# Editing an antibody Fv against a CENP-V/GFA domain-containing protein

The surface covered by this antibody ran along a strand of the target, around a turn and across neighbouring loops to a short helix. The target was a eukaryotic CENP-V/GFA domain-containing protein. All structures and binding outcomes here were computed, not measured.

The target: MSASGTYVCLCNAVGFELTGEPALACYCHCNTCRVYGGAPARVGAYSPEQFKLTKGSANLISYESGPGKIRNSCKTCGSMIYHILPNGLAVPPLGGVKWASDGVPVVPTMHIWYGDKGLEEANDDFIKYDGFPAGFA

The starting Fv: VH: EVKLVESGGGLVKPGGSLKLSCTASGISVSQFGMSWVRQIPEKRLEWVASIYPRGEIYYPDSVKGRFTISRDNVRNILYLQMSSLRSEDTALYYCARGYRFDYWGQGTLVTVSS VL: DIVMTQAAFSNPVTLGTSASISCRSTKSLPEFFGLYPLYWYLQKPGQSPQLLIYQSRLRASGVPDRFSSSGSGTDFTLRISRVEAEDVGVYYCAQNSGESATFGGGTKLEIK

This is the structural model for those sequences.
């Protein structure tokens, strides 16, 4: 029953826990992520068993930004909490996650929706997919 | 409390037109996808239109070109404009919320008959 | 196009026993992390449909844990343990891509 990472929003009303390795850890360059957060999103995609809201589920405001893509924010402070993909995975931003002191933080390994990017050019060695990786969705 | 209430059904002749409304309360028609699903007695449910908050709209081939889904975000109303109606369009028309169809109204009956 | 097939009736069941309802698609549904775009709805007599199961295995809010769903590819099953009188109605499966949806013909659950 140990979380590998925890998060609370700016006003502390909403929090979550992450357990285990995500299906995908990436920078997402899609237009929706850039509009929502102002930059490519640094995220991990987690199964329903791996992502758990620990408090404040009633303090979310939700927006369906595309079919089955639901963006959830704190209605008090506006913090981005997580979004849901059409395949059912939960996708929190990872930048504010506090990782367990004896664990390994989740870091991005790829760029997705890179064909949708704005002005940024990535200088890393990560694979850059125009959409999702093959077989992901 | 989430509530979806359909209206505007009735009797219409083949080739005719009808506009259905779905009034929403407790949710916003601009926050989630909204859909129309119809049901013929003793037949399966059939999805007929969806509109999503950022403007994506989808129809099956059976109604494409004849039906138009739209919404009024200020009044919180979903619409279905039906034209070139056929007898096979006779059904109870529900509005439903979201990708999952997790809330449904009671339905409004459309009868297309000579 | 994907066709969803269900038998029109289940065998009548005794209260307190288990029931199973089958659903088959003509095309293998895509899978990710054990999730399929497969949905179950219940329409009780005189009522509108209500969502029971989404993404092939997740229960909607308020749905008791005696409802479960399993399956893969083209074959899916809804199981109801300890059937109650309130479970009477027609059970529909559906596939939904977000851009289109198709429903099965429905399976009527009857109590002996």
């Amino acid at each position: 029953m140990s979380a590998s990472g925890t998060y609370v929003c700016l006003c502390n009303a909403v929090g979550f826990e992450l357990t285990g390795e995500p299906a995908l850890a990436c920078y997402c360059h899609c237009n929706t992520c850039r509009v929502y957060g102002g930059a490519p999103a640094r995220v991990g995609a987690y199964s329903p068993e791996q992502f758990k809201l620990t408090k404040g589920s009633a303090n979310l405001i939700s927006y369906e930004s595309g079919p089955g893509k639901i963006r959830n924010s704190c209605k008090t402070c506006g913090s981005m909490i997580y979004h849901i993909l059409p395949n059912g995975l939960a996708v929190p931003p990872l930048g504010g996650v506090k990782w367990a002191s004896d664990g390994v933080p989740v870091v991005p390994t790829m760029h997705i929706w890179y064909g949708d990017k704005g002005l940024e050019e990535a200088n890393d060695d990560f694979i850059k997919y125009d959409g999702f990786p093959a077989g992901f969705a | 409390e989430v509530k979806l209430v359909e209206s505007g059904g009735g009797l219409v002749k083949p080739g005719g037109s009808l506009k259905l409304s779905c009034t929403a309360s407790g949710i916003s028609v601009s926050q989630f996808g909204m859909s129309w699903v119809r049901q013929i007695p003793e037949k399966r449910l059939e999805w007929v239109a969806s509109i999503y908050p950022r403007g994506e709209i989808y129809y099956p081939d059976s109604v494409k070109g004849r039906f138009t889904i739209s919404r009024d975000n200020v009044r919180n109303i979903l619409y279905l404009q039906m034209s070139s109606l056929r007898s096979e369009d006779t059904a109870l028309y529900y509005c439903a919320r979201g990708y999952r169809f997790d809330y449904w109204g009671q339905g409004t009956l459309v009868t297309v008959s000579s | 196009d994907i066709v969803m097939t269900q038998a029109a009736f289940s065998n009548p069941v005794t209260l307190g026993t288990s029931a199973s309802i089958s659903c088959r698609s003509t095309k293998s549904l895509p899978e990710f992390f054990g999730l399929y775009p497969l949905y179950w709805y219940l329409q009780k007599p005189g009522q509108s449909p209500q969502l029971l199961i989404y993404q092939s295995r997740l229960r909607a809010s308020g749905v008791p844990d005696r409802f479960s769903s399993s399956g893969s590819g083209t074959d899916f099953t809804l199981r109801i343990s300890r059937v109650e009188a309130e479970d009477v109605g027609v059970y529909y499966c559906a596939q939904n891509s977000g851009e289109s949806a198709t429903f099965g013909g429905g399976t009527k659950l009857e109590i002996k």

Residues are numbered sequentially along each chain. The heavy chain lay along target Ser62 to Gly68, while the light chain covered Ala23, Ser47 to Glu49 and Pro86 to Leu89. Each round edited the parent, the best design so far.

## Heavy-chain G33R

We began in CDR-H1, where the backbone of Gly33 hydrogen-bonded to target Glu64. The computed result for G33R was far weaker binding, with no reliable pose. Arginine might seem a natural partner for glutamate, but there was probably no room for it.

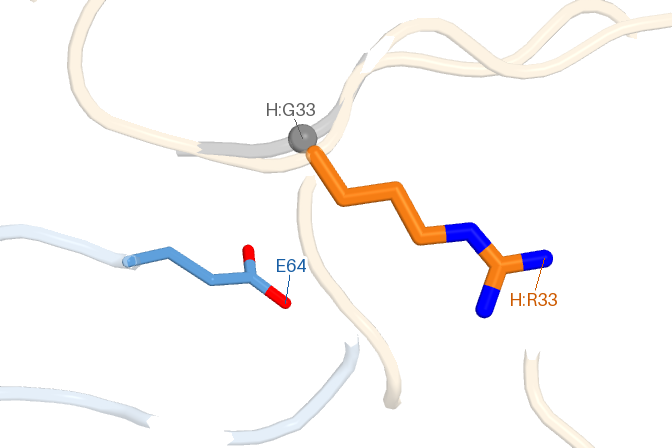
Heavy-chain G33R overlaid on the parent's pose near Glu64, with the old side chain gray, the new one orange and the target blue. The close-ups each come from a single predicted structure, whose polar contacts are dashed; some don't hold up in repeat predictions, and the text doesn't count them.

## Heavy-chain Y52N + Y58F + light-chain R57H

In CDR-H2, Tyr52 rested against target Glu64 and Pro67, and Tyr58 against Pro67. Light-chain Arg57 formed a salt bridge with target Glu49. This variant lost much of its predicted affinity and could not be placed with confidence. Removing either the ring at 52 or the charge at 57 could have been responsible.

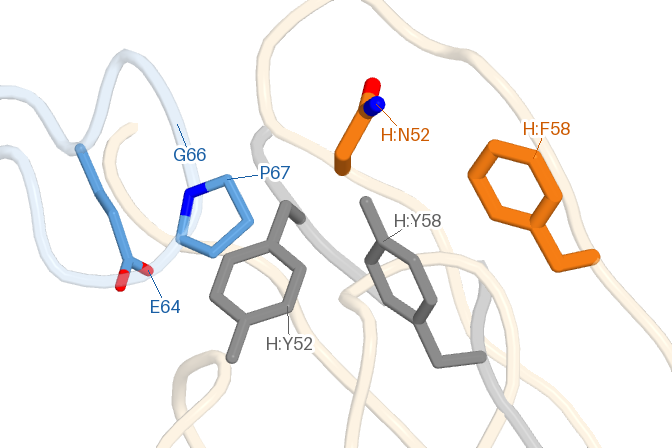
Heavy-chain Y52N + Y58F beside target Glu64, Gly66 and Pro67.

## Heavy-chain Y52F + P53I + light-chain L58Y

Next to Tyr52, Pro53 touched target Tyr63 and Glu64, while light-chain Leu58 met target Pro48. For predicted binding, the combination was very harmful, leaving no dependable pose. Losing proline may have reshaped the loop, though no edit was isolated.

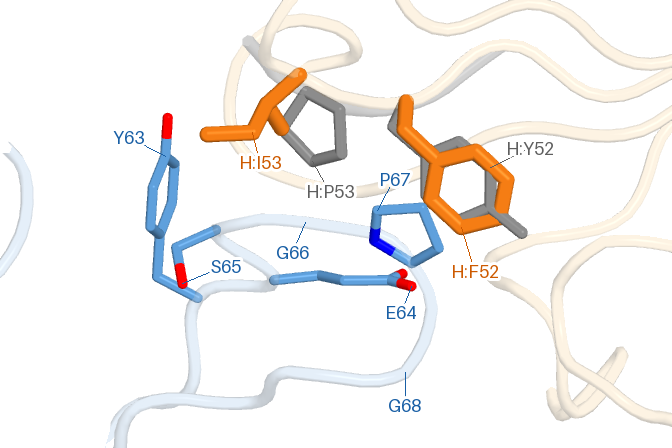
Heavy-chain Y52F + P53I along target Tyr63 to Gly68.

## Heavy-chain Y52Q

Here the tyrosine over target Glu64 and Pro67 changed alone. Swapping in glutamine was predicted to leave a far weaker binder, and the pose was uncertain. A flexible amide probably could not replace a flat ring against proline.

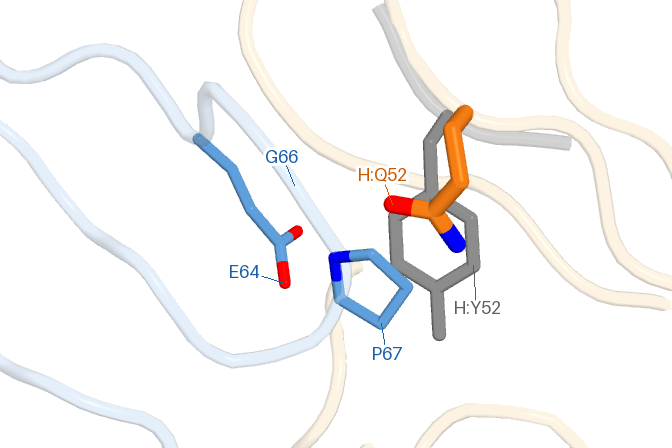
Heavy-chain Y52Q near target Glu64, Gly66 and Pro67.

## Heavy-chain G98Y

Gly98, in CDR-H3, only grazed target Glu64. Computed binding for G98Y was far weaker, without a credible pose. An aromatic ring was likely too bulky for this spot.

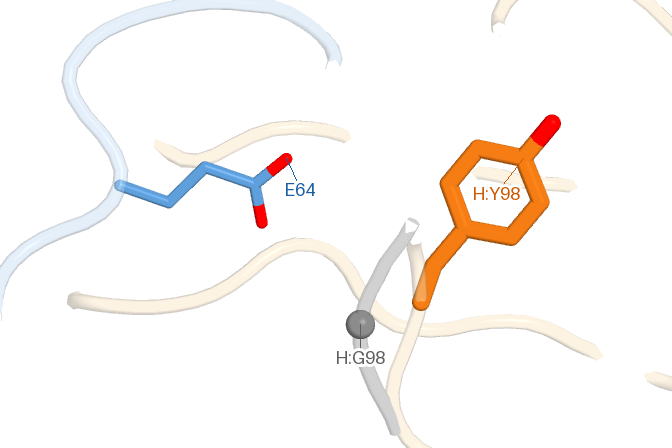
Heavy-chain G98Y near target Glu64.

## Light-chain S100T

Ser100, in CDR-L3, had no lasting contact with the target. The S100T variant gained predicted affinity and became the parent.

Threonine made no steady contact either, yet the heavy chain gained some: Phe32 met target Glu64, Tyr52 met Gly66, and the Tyr99 backbone hydrogen-bonded to Glu64. The extra methyl group may have steadied the neighbouring loops.

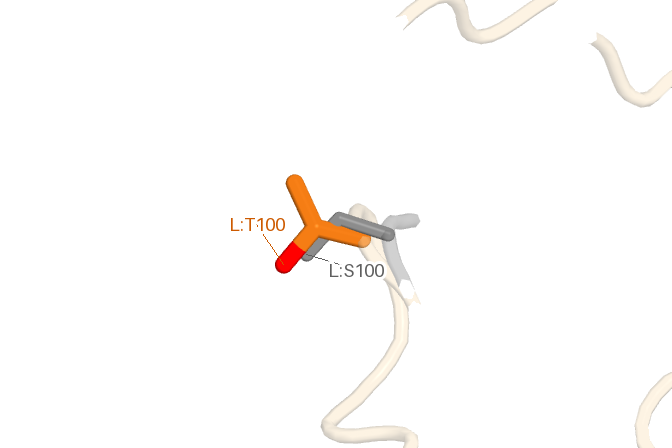
Light-chain S100T, with no target residue close enough to draw.

## Heavy-chain G98A

We returned to the glycine that skimmed target Glu64. For predicted binding, G98A was essentially inconsequential, and it was not kept.

Alanine had no steady target contact. Heavy-chain Tyr99 gained a hydrogen bond to the target's Pro86 backbone, but Phe32 left Glu64, Tyr52 left Gly66, and Arg54 lost a hydrogen bond to target Asn31. Gains and losses perhaps cancelled.

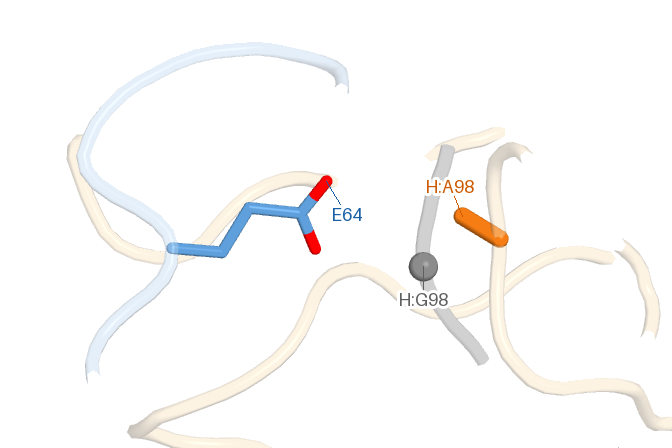
Heavy-chain G98A near target Glu64.

## Heavy-chain Q31N

Gln31, in CDR-H1, hydrogen-bonded to the backbone of target Ser62 and paired backbone to backbone with Glu64. Swapping in asparagine was predicted to leave about as good a binder, so the parent stood.

The shorter amide traded the Ser62 bond for packing against target Tyr63. The backbone pairing survived and was probably what mattered.

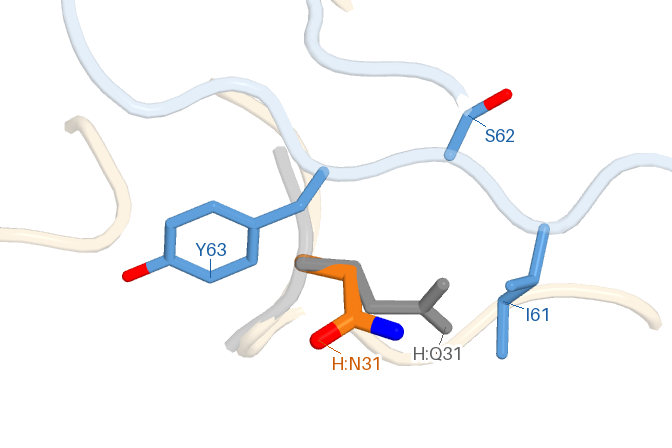
Heavy-chain Q31N beside target Ile61, Ser62 and Tyr63.

## Heavy-chain Q31R

The same glutamine, bonded to target Ser62 and Glu64, next became arginine. Computed binding was about unaltered, and the edit was set aside.

Arginine lay against target Ile61 and Tyr63 and kept the backbone pairing, while heavy-chain Arg54 lost its bond to target Asn31. Position 31 appeared to accept quite different polar side chains.

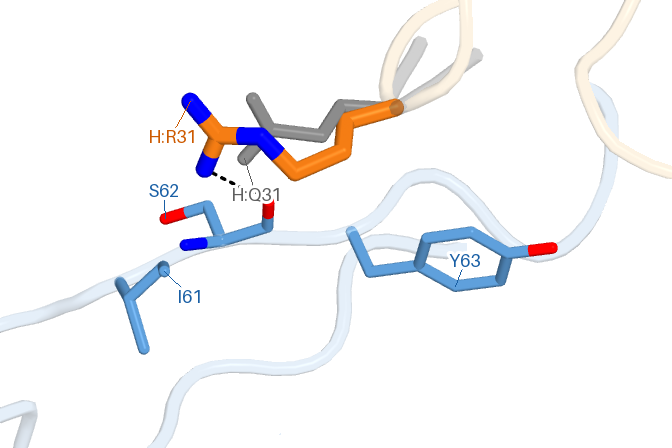
Heavy-chain Q31R beside target Ile61, Ser62 and Tyr63.

## Heavy-chain S30N + Y52W + Y99F

Ser30 brushed target Tyr63, and Tyr52 covered Glu64, Gly66 and Pro67. Tyr99 touched Pro67, Gly68 and Pro86 and bonded to Glu64 through its backbone. This variant lost predicted affinity.

Asn30 remained peripheral, Trp52 missed Gly66, and Phe99 missed Pro86. Heavy-chain Tyr58 also left Pro67, and Arg54 lost its bond to target Asn31. Either aromatic replacement may have loosened the fit around the turn.

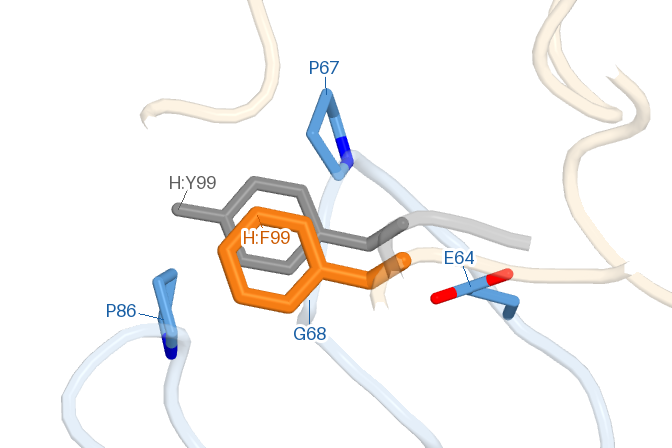
Heavy-chain Y99F among target Glu64, Pro67, Gly68 and Pro86.

## Heavy-chain Q31R + R54G + light-chain L58F

Gln31 bonded to target Ser62 and Glu64. Arg54 hydrogen-bonded to target Asn31 and Thr32 and lay along Tyr63 and Ser65, and light-chain Leu58 touched Pro48. For predicted binding, these edits were very harmful.

Arg31 kept both bonds and added Ile61 and Tyr63, and Phe58 reached Pro48 and Glu49. Gly54, however, had only a backbone bond to Ser65, and heavy-chain Phe32 left Glu64. Since Q31R alone had been neutral, removing the long Arg54 side chain was the likeliest cause, though L58F could not be excluded.

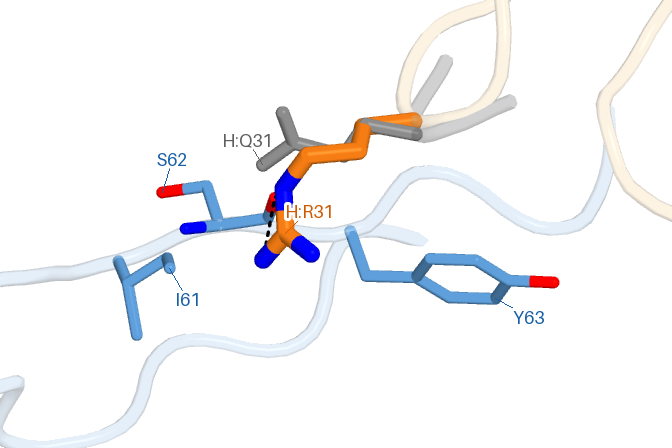
Heavy-chain Q31R near target Ile61, Ser62 and Tyr63.

## Heavy-chain Q31N + R100Y + light-chain Y36S

Gln31 still held target Ser62 and Glu64, Arg100 in CDR-H3 scarcely reached Ile84, and light-chain Tyr36 had no steady contact. Swapping in all three was predicted to give a stronger binder, which became the parent.

Heavy-chain Asn31 again traded Ser62 for Tyr63, Tyr100 only grazed Ile84, and light-chain Ser36 stayed uninvolved. Light-chain Phe32 shifted from target Asn87 to Ala23, and heavy-chain Phe32 left Glu64. These contacts did not explain the gain, and no single edit could be credited.

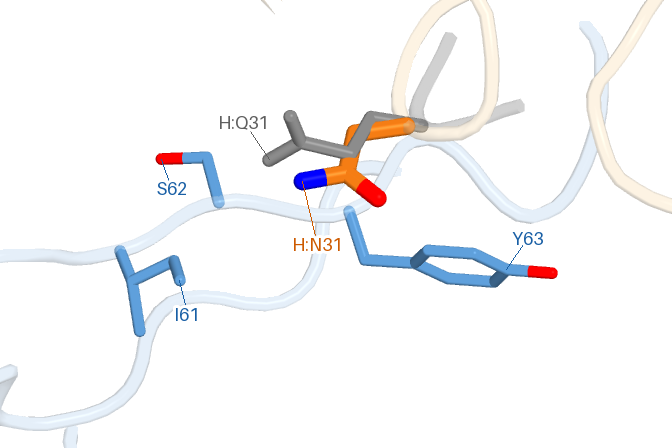
Heavy-chain Q31N next to target Ile61, Ser62 and Tyr63.

## Heavy-chain E56K

Glu56, in CDR-H2, lightly touched target Ser65, Gly66 and Pro67. Computed binding for E56K was weaker. Lysine made no steady contact, and nothing else changed to explain the loss. Reversing the charge near heavy-chain Arg54 may have unsettled the loop.

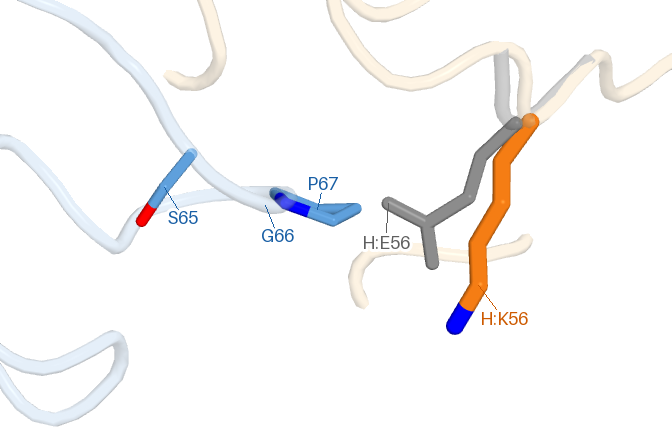
Heavy-chain E56K near target Ser65, Gly66 and Pro67.

## Heavy-chain Y52R + R54Y + Y100M

Tyr52 covered target Glu64, Gly66 and Pro67. Arg54 bonded to Thr32 and lay along Tyr63 and Ser65, and Tyr100 skimmed Ile84. This variant lost a great deal of predicted affinity and had no trustworthy pose. Exchanging the ring and the charge in CDR-H2 probably spoiled the fit, although Y100M may have contributed.

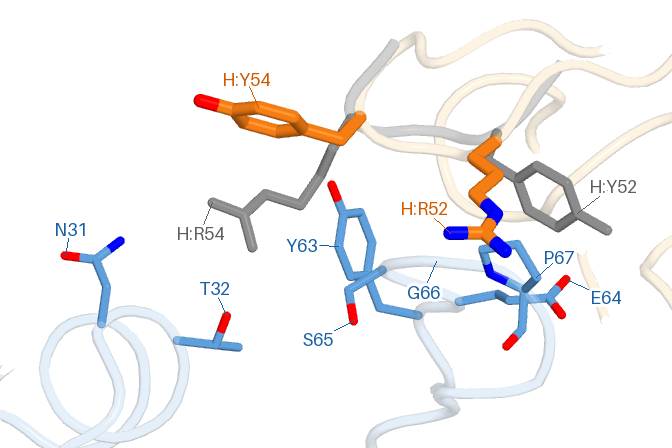
Heavy-chain Y52R + R54Y overlaid on the parent's pose, near target Asn31, Thr32 and Tyr63 to Pro67.

## Heavy-chain G98A

Gly98 still just reached target Glu64, now in a parent carrying Q31N + R100Y + Y36S. For predicted binding, G98A was beneficial, and it was kept.

Alanine again made no steady contact. In the heavy chain, Asn31 and Tyr99 gained hydrogen bonds to the target backbone at Ser62 and Pro86 respectively, and Phe32 met Ile70. Tyr52 left Gly66, Tyr58 left Pro67, and Tyr99 lost its backbone bond to Glu64. A methyl group may have stiffened CDR-H3 in a way that paid off only alongside the newer edits.

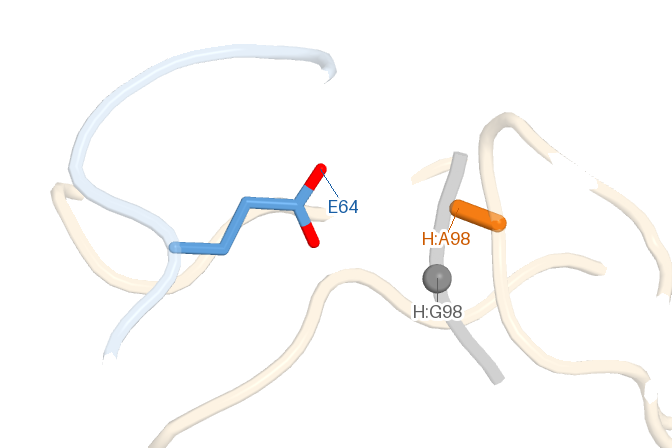
Heavy-chain G98A beside target Glu64.

## What this target wants

The best design carried heavy-chain Q31N + G98A + R100Y and light-chain Y36S + S100T. It had a confidently modelled interface and was predicted to bind far better than the start.

Its sequence: VH: EVKLVESGGGLVKPGGSLKLSCTASGISVSNFGMSWVRQIPEKRLEWVASIYPRGEIYYPDSVKGRFTISRDNVRNILYLQMSSLRSEDTALYYCARAYYFDYWGQGTLVTVSS VL: DIVMTQAAFSNPVTLGTSASISCRSTKSLPEFFGLSPLYWYLQKPGQSPQLLIYQSRLRASGVPDRFSSSGSGTDFTLRISRVEAEDVGVYYCAQNSGETATFGGGTKLEIK

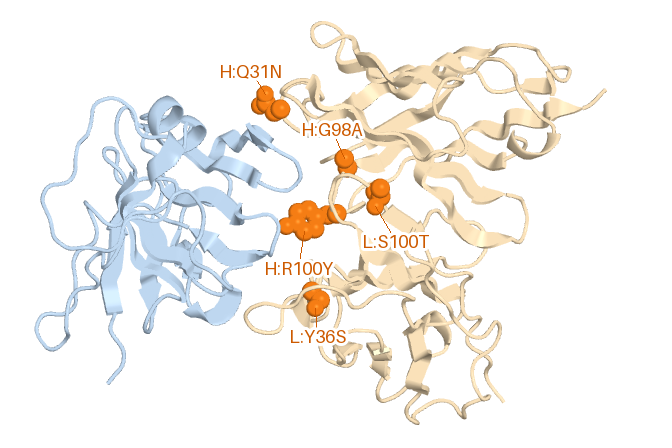
The final complex, with the target pale blue, the binder pale orange and the changed side chains as orange spheres.

The predictions favored a close fit along target Ser62 to Gly68. In the heavy chain, that meant backbone bonds to Glu64 from a polar residue at 31 and glycine at 33, Tyr52 against Pro67, Pro53 and the long Arg54 against Tyr63, and Tyr99 reaching Pro86. Of these, only 31, 33 and 52 were edited alone.

The favored light chain kept the hydrophobic Phe32, Phe33, Leu35 and Leu58 over target Ala23, Pro48, Leu89 and Phe136. Gln55 bonded to the Pro86 backbone, and Arg57 paired with Glu49.

The predictions argued against bulk at heavy-chain 33 or 98, lysine at 56, and replacing Tyr52 or Arg54. They favored preserving those contacts while adjusting the residues around them, and retrying a neutral edit once its surroundings had changed.